Engineer: The target is a Clan AA aspartic protease from the TACK group, possibly just one domain of it: MLKLKIRVCKESRCAEVLGIANSGFIGEEPEILLPQNIVRFVLGEEFSTILVERVLADGSKILMPKSVEVLDVYAVAEDRVVGPVQSHAYVSSGGLTLLNDKLLSGLRISIIDPGEGLWCFRDELGLKVRKGY

The starting nanobody, numbered sequentially along its chain, is: QVQLVESGGGLVQAGGSLRLSCAASGRTSSIFYMGWFRQAPGKERDIVAAIDIGSGSTYYADSVKGRFTISRDNAKNTVYLQMNSLKPEDTAVYYCNALKGGPGEFGWKQSWGQGTQVTVSS

Structure prediction before any mutation:
Amino acid sequence: MLKLKIRVCKESRCAEVLGIANSGFIGEEPEILLPQNIVRFVLGEEFSTILVERVLADGSKILMPKSVEVLDVYAVAEDRVVGPVQSHAYVSSGGLTLLNDKLLSGLRISIIDPGEGLWCFRDELGLKVRKGY
Amino acid sequence: QVQLVESGGGLVQAGGSLRLSCAASGRTSSIFYMGWFRQAPGKERDIVAAIDIGSGSTYYADSVKGRFTISRDNAKNTVYLQMNSLKPEDTAVYYCNALKGGPGEFGWKQSWGQGTQVTVSS
Repeated sequence: MLKLKIRVCKESRCAEVLGIANSGFIGEEPEILLPQNIVRFVLGEEFSTILVERVLADGSKILMPKSVEVLDVYAVAEDRVVGPVQSHAYVSSGGLTLLNDKLLSGLRISIIDPGEGLWCFRDELGLKVRKGY
Repeated sequence: QVQLVESGGGLVQAGGSLRLSCAASGRTSSIFYMGWFRQAPGKERDIVAAIDIGSGSTYYADSVKGRFTISRDNAKNTVYLQMNSLKPEDTAVYYCNALKGGPGEFGWKQSWGQGTQVTVSS
């Protein structure tokens, strides 16, 4: 499992979380699944959502709340911070943070070995291997 | 679990109204949204309407916008579907649905009621 340190911000309100990079979360735009308490802290207690239909792996349908406002998302490494990428947040009832494919691409994340948690930034291919959390 | 009990279905003439109720019981504290799906004979089960239990945000399928209204009574763990201007194509079994935290994709689990028949005659 590949976990990355992620910073999410709206203006001066920021939180850091560990995001799962290899969950199979895909979409048409950069998206992040965040715990409700994190979204409330960053966007405010009464943040606006719309309900969006998604199809699960078993073919069933689910409605998920998606933020109307975007968040600024950063990938935080020991020696650099990459971002922001503007992303809408899907709200989770649990503690998981998931990064979709378009968000990973915008953050320039290259997955080297998802089982061992090995990754780098795109400009580091062939030069550096980082270990996730 | 969560147990969901629907009521309020029936037979109505086109242009008429019905009000569906769905009461949730059991472990309801992690319910994120409740809503309604419907399934007509020979069709897949499709989303009709839903409401976020915390925020009150609503969703409506395009086919029912302006005619159906979903509402909640959090003290009773109950949601209502007011169906106005009913059409024959609204004929279906209506299923209450709840989404809660739990094992499942993205940490979500769905619960379903037994269904209530709505029949709209022309």

Analyst: Every structure and binding outcome here is a computational prediction rather than a measurement.

Engineer: The first step changes the binder's Phe32 to Ile and Glu105 to Asp. Phe32, in CDR1, rests on the target's Pro65, and Glu105, in CDR3, on its Leu56. Does this disrupt association?

Analyst: Yes, predicted association is disrupted, and the variant has no reliable placement. Both new side chains are shorter and may fall short of their partners, though either could be responsible.

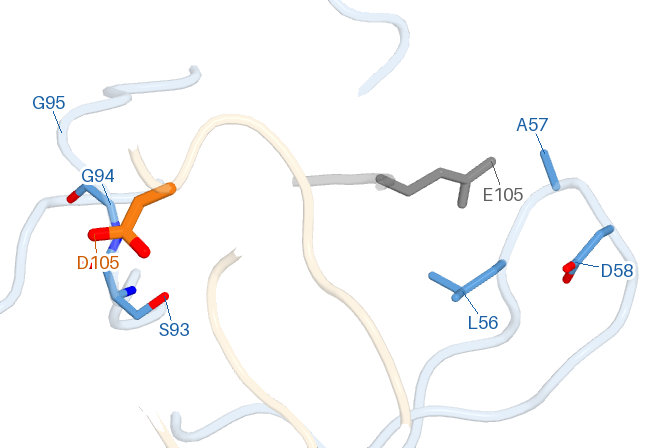
Glu105 to Asp, overlaid on the parent's pose, with the old side chain gray, the new one orange and target residues including Leu56 and Ala57 blue. The close-ups each come from a single predicted structure, whose polar contacts are dashed; the text follows the consensus of the predictions, so the two can differ.

Engineer: Next come Tyr59 to Phe in CDR2 and Trp108 to Arg in CDR3. The tyrosine lies against the target's Leu51 and Leu63, the tryptophan against its Val91, Ser92 and Ser93. Does the variant lose affinity?

Analyst: Yes, predicted affinity falls sharply, leaving the pose uncertain. Replacing a broad ring with a flexible, charged chain seems more disruptive than removing a hydroxyl, but the pairing cannot establish that.

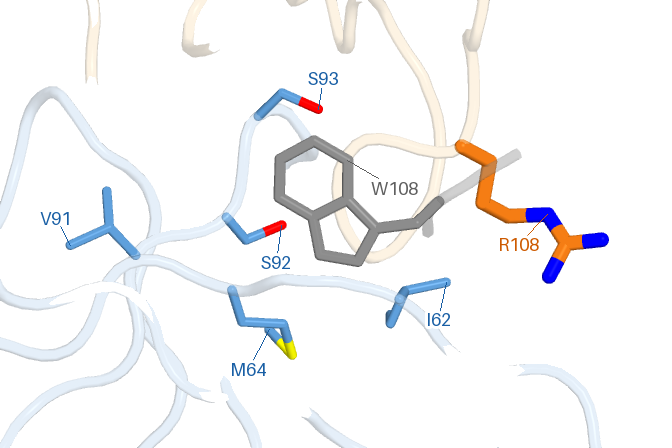
Trp108 to Arg, with the target's Val91, Ser92 and Ser93.

Engineer: Binder Tyr33, in CDR1, touches the target's Leu63 and hydrogen-bonds to its backbone. Gly107, in CDR3, grazes the target's Ser93. Up, down or flat after Tyr33 to Leu and Gly107 to Tyr?

Analyst: Predicted binding is far down, with no dependable pose. Leucine's side chain cannot hydrogen-bond, and a ring replacing glycine may crowd the loop.

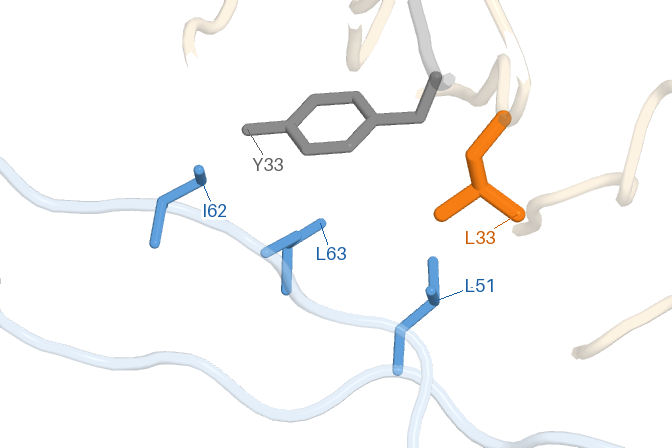
Tyr33 to Leu, with the target's Leu51, Ile62 and Leu63.

Engineer: Take Tyr59 to Trp, at that Leu51 and Leu63 contact, with Phe106 to Ala. This CDR3 phenylalanine nestles among the target's Phe25, Leu33, Met64 and Leu98. Is association less stable?

Analyst: Yes, it is predicted to be less stable, and the arrangement is unresolved. Alanine would leave that hydrophobic pocket mostly empty, although the bulkier tryptophan could also contribute.

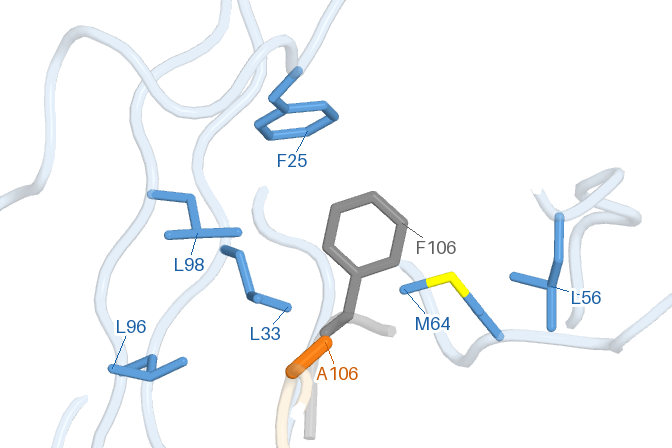
Phe106 to Ala, with the target's Phe25, Leu33, Met64 and Leu98.

Engineer: Does Phe32 to Leu alone, where the binder meets the target's Pro65, leave affinity intact?

Analyst: No, computed affinity drops, and no clear pose emerges. Leucine is still hydrophobic, so shape probably matters: a flat aromatic face can stack against proline in a way a branched chain cannot.

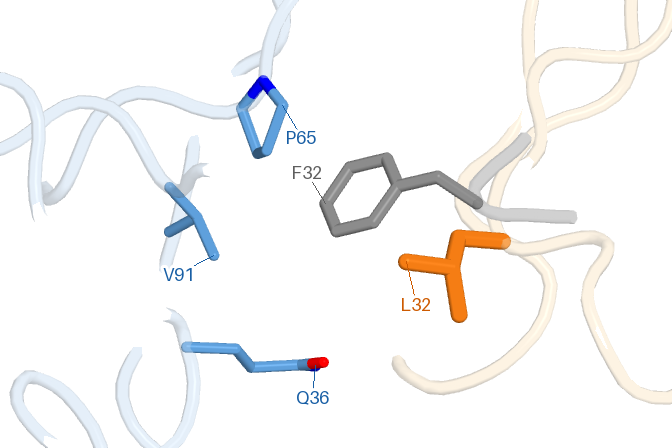
Phe32 to Leu, with the target's Gln36, Pro65 and Val91.

Engineer: Now Tyr33 to Glu, at the hydrogen bond to the target's Leu63, and Ala50 to Phe in CDR2, where alanine just brushes its Leu51 and Leu63. Is the binder less effective?

Analyst: Yes, it is predicted to be less effective, and its position is unclear. Glutamate puts charge beside nonpolar leucines, while phenylalanine may need more room than is available.

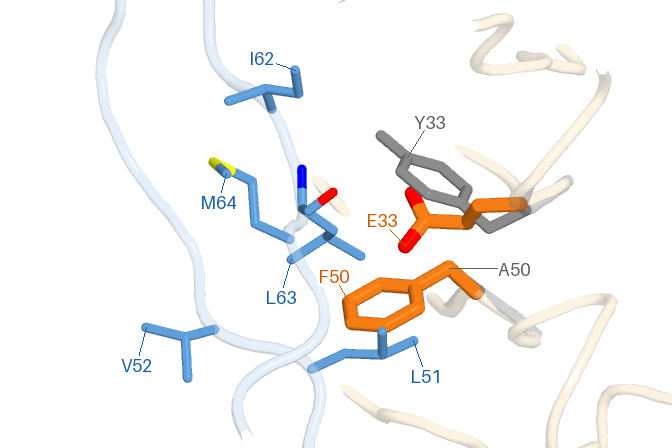
Tyr33 to Glu and Ala50 to Phe, overlaid on the parent's pose, with the target's Leu51 and Leu63.

Engineer: Does Trp108 to Ser by itself, at the contact with the target's Val91, Ser92 and Ser93, disrupt association?

Analyst: Yes, severely in the prediction, with no trustworthy pose. This isolates the tryptophan's importance. Its broad ring probably covers a surface that neither small serine nor the earlier arginine can match.

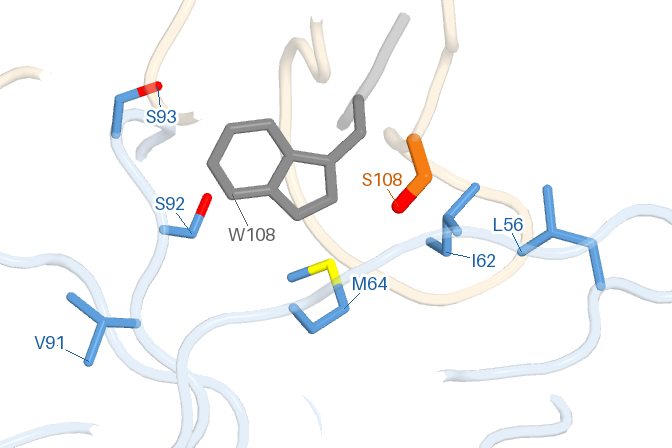
Trp108 to Ser, with the target's Met64, Val91, Ser92 and Ser93.

Engineer: This step pairs Phe106 to Tyr, in the hydrophobic pocket, with Gln110 to Leu. That CDR3 glutamine hydrogen-bonds to the backbone of the target's Lys61. Is affinity lost?

Analyst: Yes, modelled affinity is lost, and the placement is doubtful. Burying a hydroxyl among nonpolar residues can be costly, and leucine cannot keep glutamine's hydrogen bond. Either might explain it.

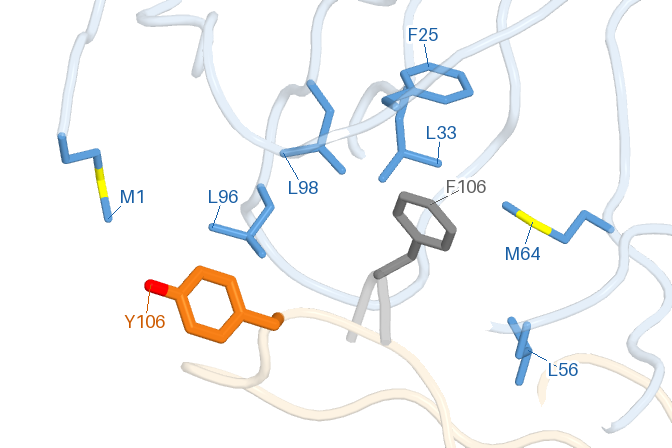
Phe106 to Tyr, overlaid on the parent's pose, with the target's Phe25, Leu33, Met64 and Leu98.

Engineer: What about Gly104 to Ser, at a CDR3 position with no lasting target contact, plus Phe106 to Gly in the pocket? Up, down or flat?

Analyst: Down, by prediction, and without a settled pose. Glycine removes the pocket-filling ring altogether, the likelier cause, although both substitutions also alter loop flexibility.

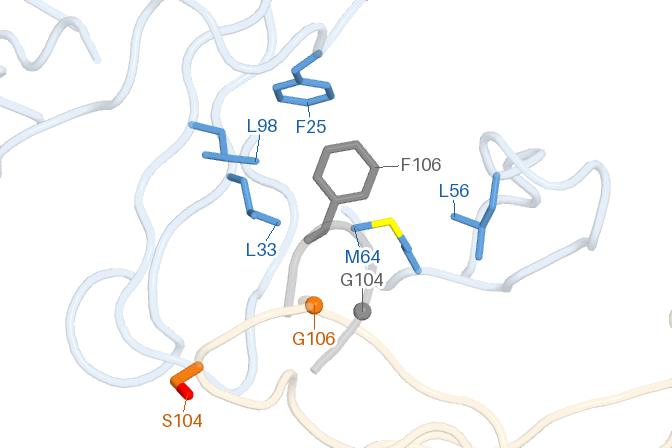
Phe106 to Gly and Gly104 to Ser, overlaid on the parent's pose, with the target's Phe25, Leu33 and Met64.

Engineer: Binder Glu105 leans on the target's Leu56. Does Glu105 to Tyr make association less stable?

Analyst: No, predicted association becomes more stable. Tyrosine keeps the Leu56 contact and also reaches the target's Ile62 and Met64. A large ring probably suits this hydrophobic patch better than an acidic side chain. This variant becomes the parent sequence.

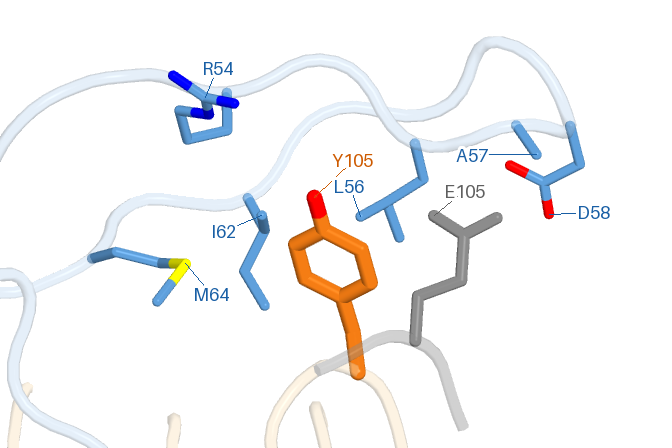
Glu105 to Tyr, with the target's Leu56, Ile62 and Met64.

Engineer: In this parent, Trp108 touches the target's Pro65, Ser92 and Ser93 and hydrogen-bonds to the backbone of its Val91. Does Trp108 to Ser leave affinity intact here?

Analyst: No, expected affinity drops steeply, and the pose is again uncertain. Tyr105 does not compensate, presumably because serine is too small to supply the ring's packing or reach the same backbone partner.

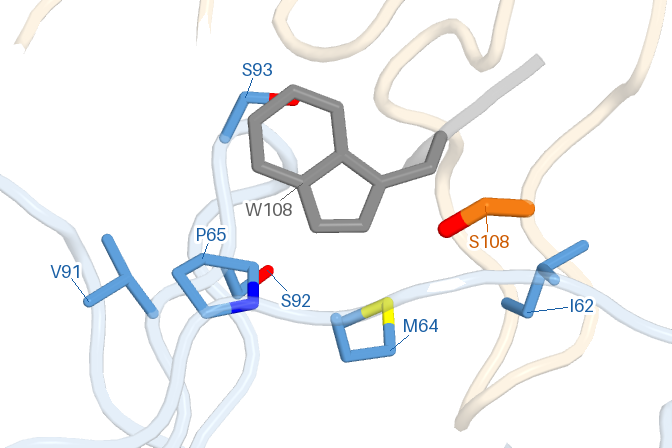
Trp108 to Ser, with the target's Pro65, Val91, Ser92 and Ser93.

Engineer: The backbone of binder Gly107 now hydrogen-bonds to the target's Ser93. Does Gly107 to Asn make the binder less effective?

Analyst: Yes, far less effective in the prediction, with no convincing placement. Asparagine has the same backbone groups, so the likely problem is space or loop geometry. That would also fit the earlier variant with tyrosine here.

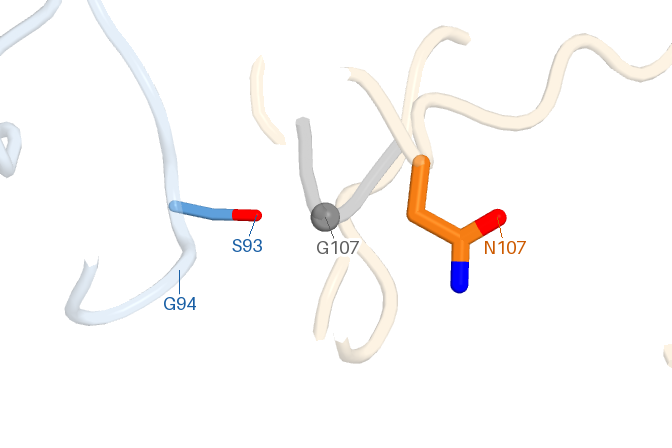
Gly107 to Asn, with the target's Ser93 and Gly94.

Engineer: Next are Leu99 to Lys and Phe106 to Ile, both in CDR3. Leu99 touches the target's Ile62, while Phe106 fills its pocket and makes a backbone hydrogen bond to the target's Ser92. Is association disrupted?

Analyst: Yes, modelled association is heavily disrupted, and no firm pose remains. Lysine brings charge to a nonpolar contact, and isoleucine may fit the pocket poorly. Their effects cannot be separated.

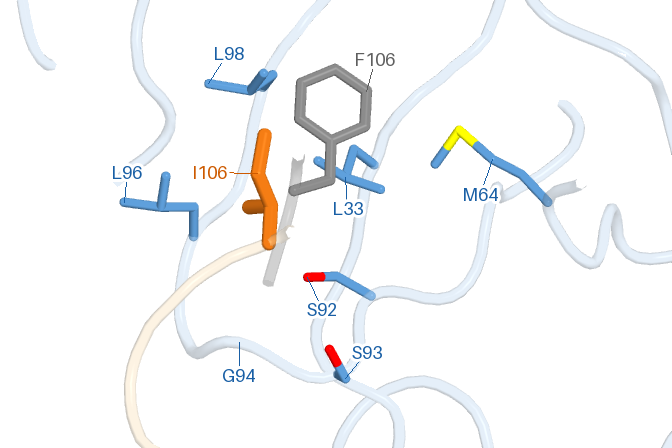
Phe106 to Ile, with the target's Leu33, Met64, Ser92 and Leu98.

Engineer: Consider Phe32 to Trp, against the target's Pro65, with Asp52 to Glu in CDR2, where aspartate only skims the target's Thr49 and Leu51. Does the variant lose affinity?

Analyst: No, it gains predicted affinity. Trp32 spans the target's Gln36, Pro65 and Val91, and Glu52 hydrogen-bonds to Thr49 while lying against Leu51. Binder Trp108 also gains packing against the target's Met64 and Val91. Greater reach at either position could explain the gain, and both substitutions enter the parent sequence.

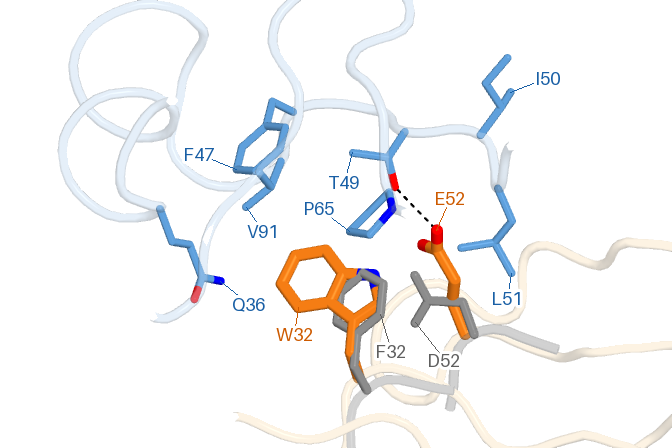
Phe32 to Trp and Asp52 to Glu, with the target's Gln36, Thr49, Leu51, Pro65 and Val91.

Engineer: Then Trp32 to Leu, where the ring covers the target's Gln36, Pro65 and Val91. Up, down or flat?

Analyst: Far down in the prediction, with no reliable pose even though Glu52 stays. Together with the earlier leucine and isoleucine variants, this suggests the site prefers an aromatic face.

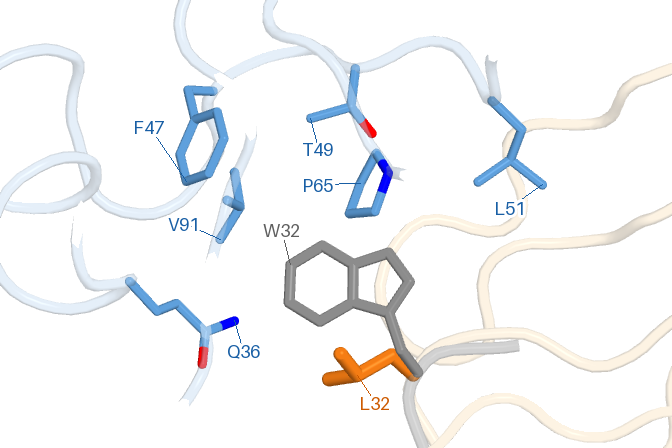
Trp32 to Leu, with the target's Gln36, Pro65 and Val91.

Engineer: Now Ser55 to Pro in CDR2, with Gln110 to Leu. Ser55 has no consistent target contact, and Gln110 in this parent rests against the target's Ile62. Is association less stable?

Analyst: No, computed association becomes more stable, and both substitutions join the parent sequence. Leu110 keeps the Ile62 contact, plausibly as a better hydrophobic match. Pro55 still has no consistent contact, but might stiffen its loop. The contacts do not show which helps. Leu110 earlier accompanied a loss, but with Tyr106 and a different parent.

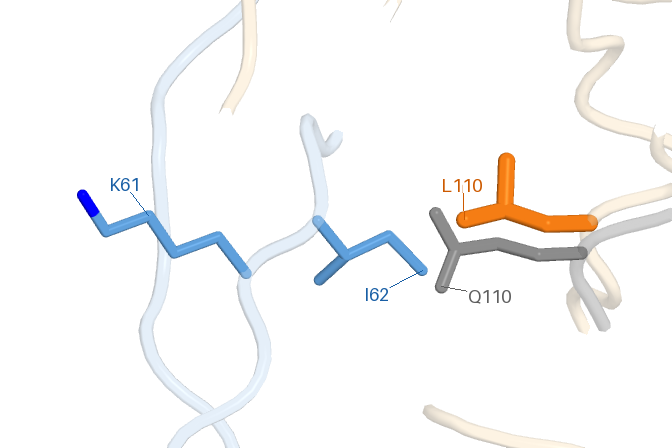
Gln110 to Leu, with the target's Lys61 and Ile62.

Engineer: Binder Tyr33 now touches the target's Leu51 and Leu63 and keeps its bond to the Leu63 backbone. Ser57, in CDR2, grazes the target's Thr49 and Ile50. Do Tyr33 to Ile and Ser57 to Gly leave affinity intact?

Analyst: No, predicted affinity drops sharply, and the placement is unresolved. Isoleucine lacks both the ring and the hydroxyl, and glycine may loosen CDR2. Every replacement of Tyr33 accompanies a loss, though always alongside another substitution.

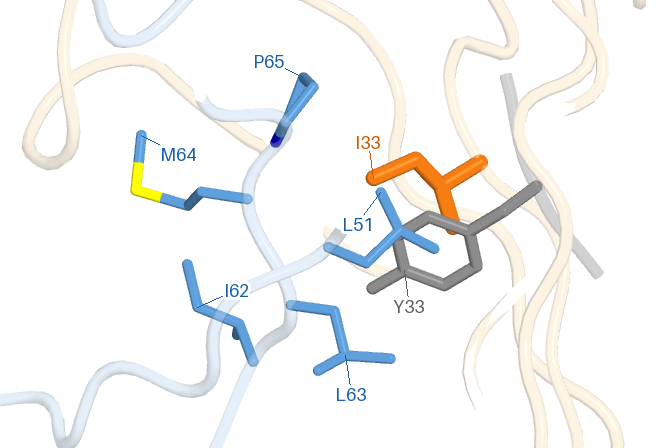
Tyr33 to Ile, with the target's Leu51, Leu63 and Met64.

Engineer: Which design comes out best overall?

Analyst: The one carrying Phe32 to Trp, Asp52 to Glu, Ser55 to Pro, Glu105 to Tyr and Gln110 to Leu. It is predicted to bind far better than the start, with a confidently modelled interface.

Its sequence is: QVQLVESGGGLVQAGGSLRLSCAASGRTSSIWYMGWFRQAPGKERDIVAAIEIGPGSTYYADSVKGRFTISRDNAKNTVYLQMNSLKPEDTAVYYCNALKGGPGYFGWKLSWGQGTQVTVSS

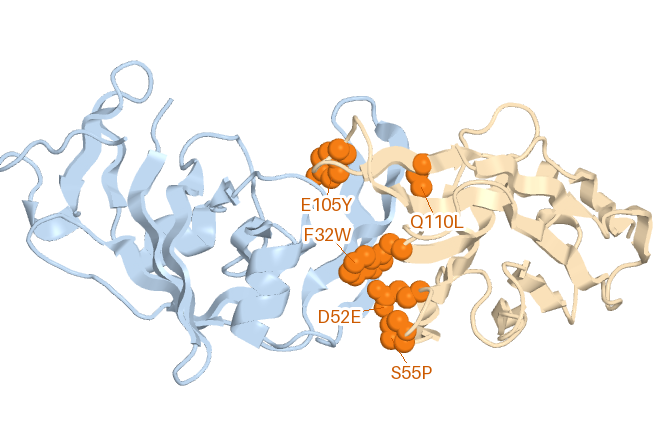
The whole final complex, with the target pale blue, the binder pale orange and the side chains that differ from the start as orange spheres.

Engineer: So what does this target want from a binder?

Analyst: The predictions favor aromatic side chains over its largely hydrophobic strands. In CDR3, Tyr105 covers the target's Leu56, Ile62 and Met64 and hydrogen-bonds to Arg54. Phe106 fills the pocket of Phe25, Leu33, Met64 and Leu98, and Trp108 spans Met64, Pro65 and Val91 through Ser93, with Gly107 allowing a close approach to Ser93. In CDR1, they favor a broad ring such as Trp32 over the target's Pro65. Single substitutions support positions 32, 105, 107 and 108, while the case for Phe106, Tyr33 and Tyr59 rests on contacts and paired changes.

Around these, the binder's Leu99 and Leu110 give the target's Ile62 nonpolar partners. Its Tyr33, Glu52 and Tyr59 hydrogen-bond to the target's Leu63 backbone, Thr49 and Glu53, respectively. The binder's framework contributes too, untested by substitution: Phe37 and Ile47 add packing, and Asp46 forms a salt bridge with the target's Lys61.

The predictions weigh against trading the interface rings for small or aliphatic side chains and against adding a side chain at Gly107. Less certainly, they also disfavor putting charge or a buried hydroxyl into the hydrophobic contacts.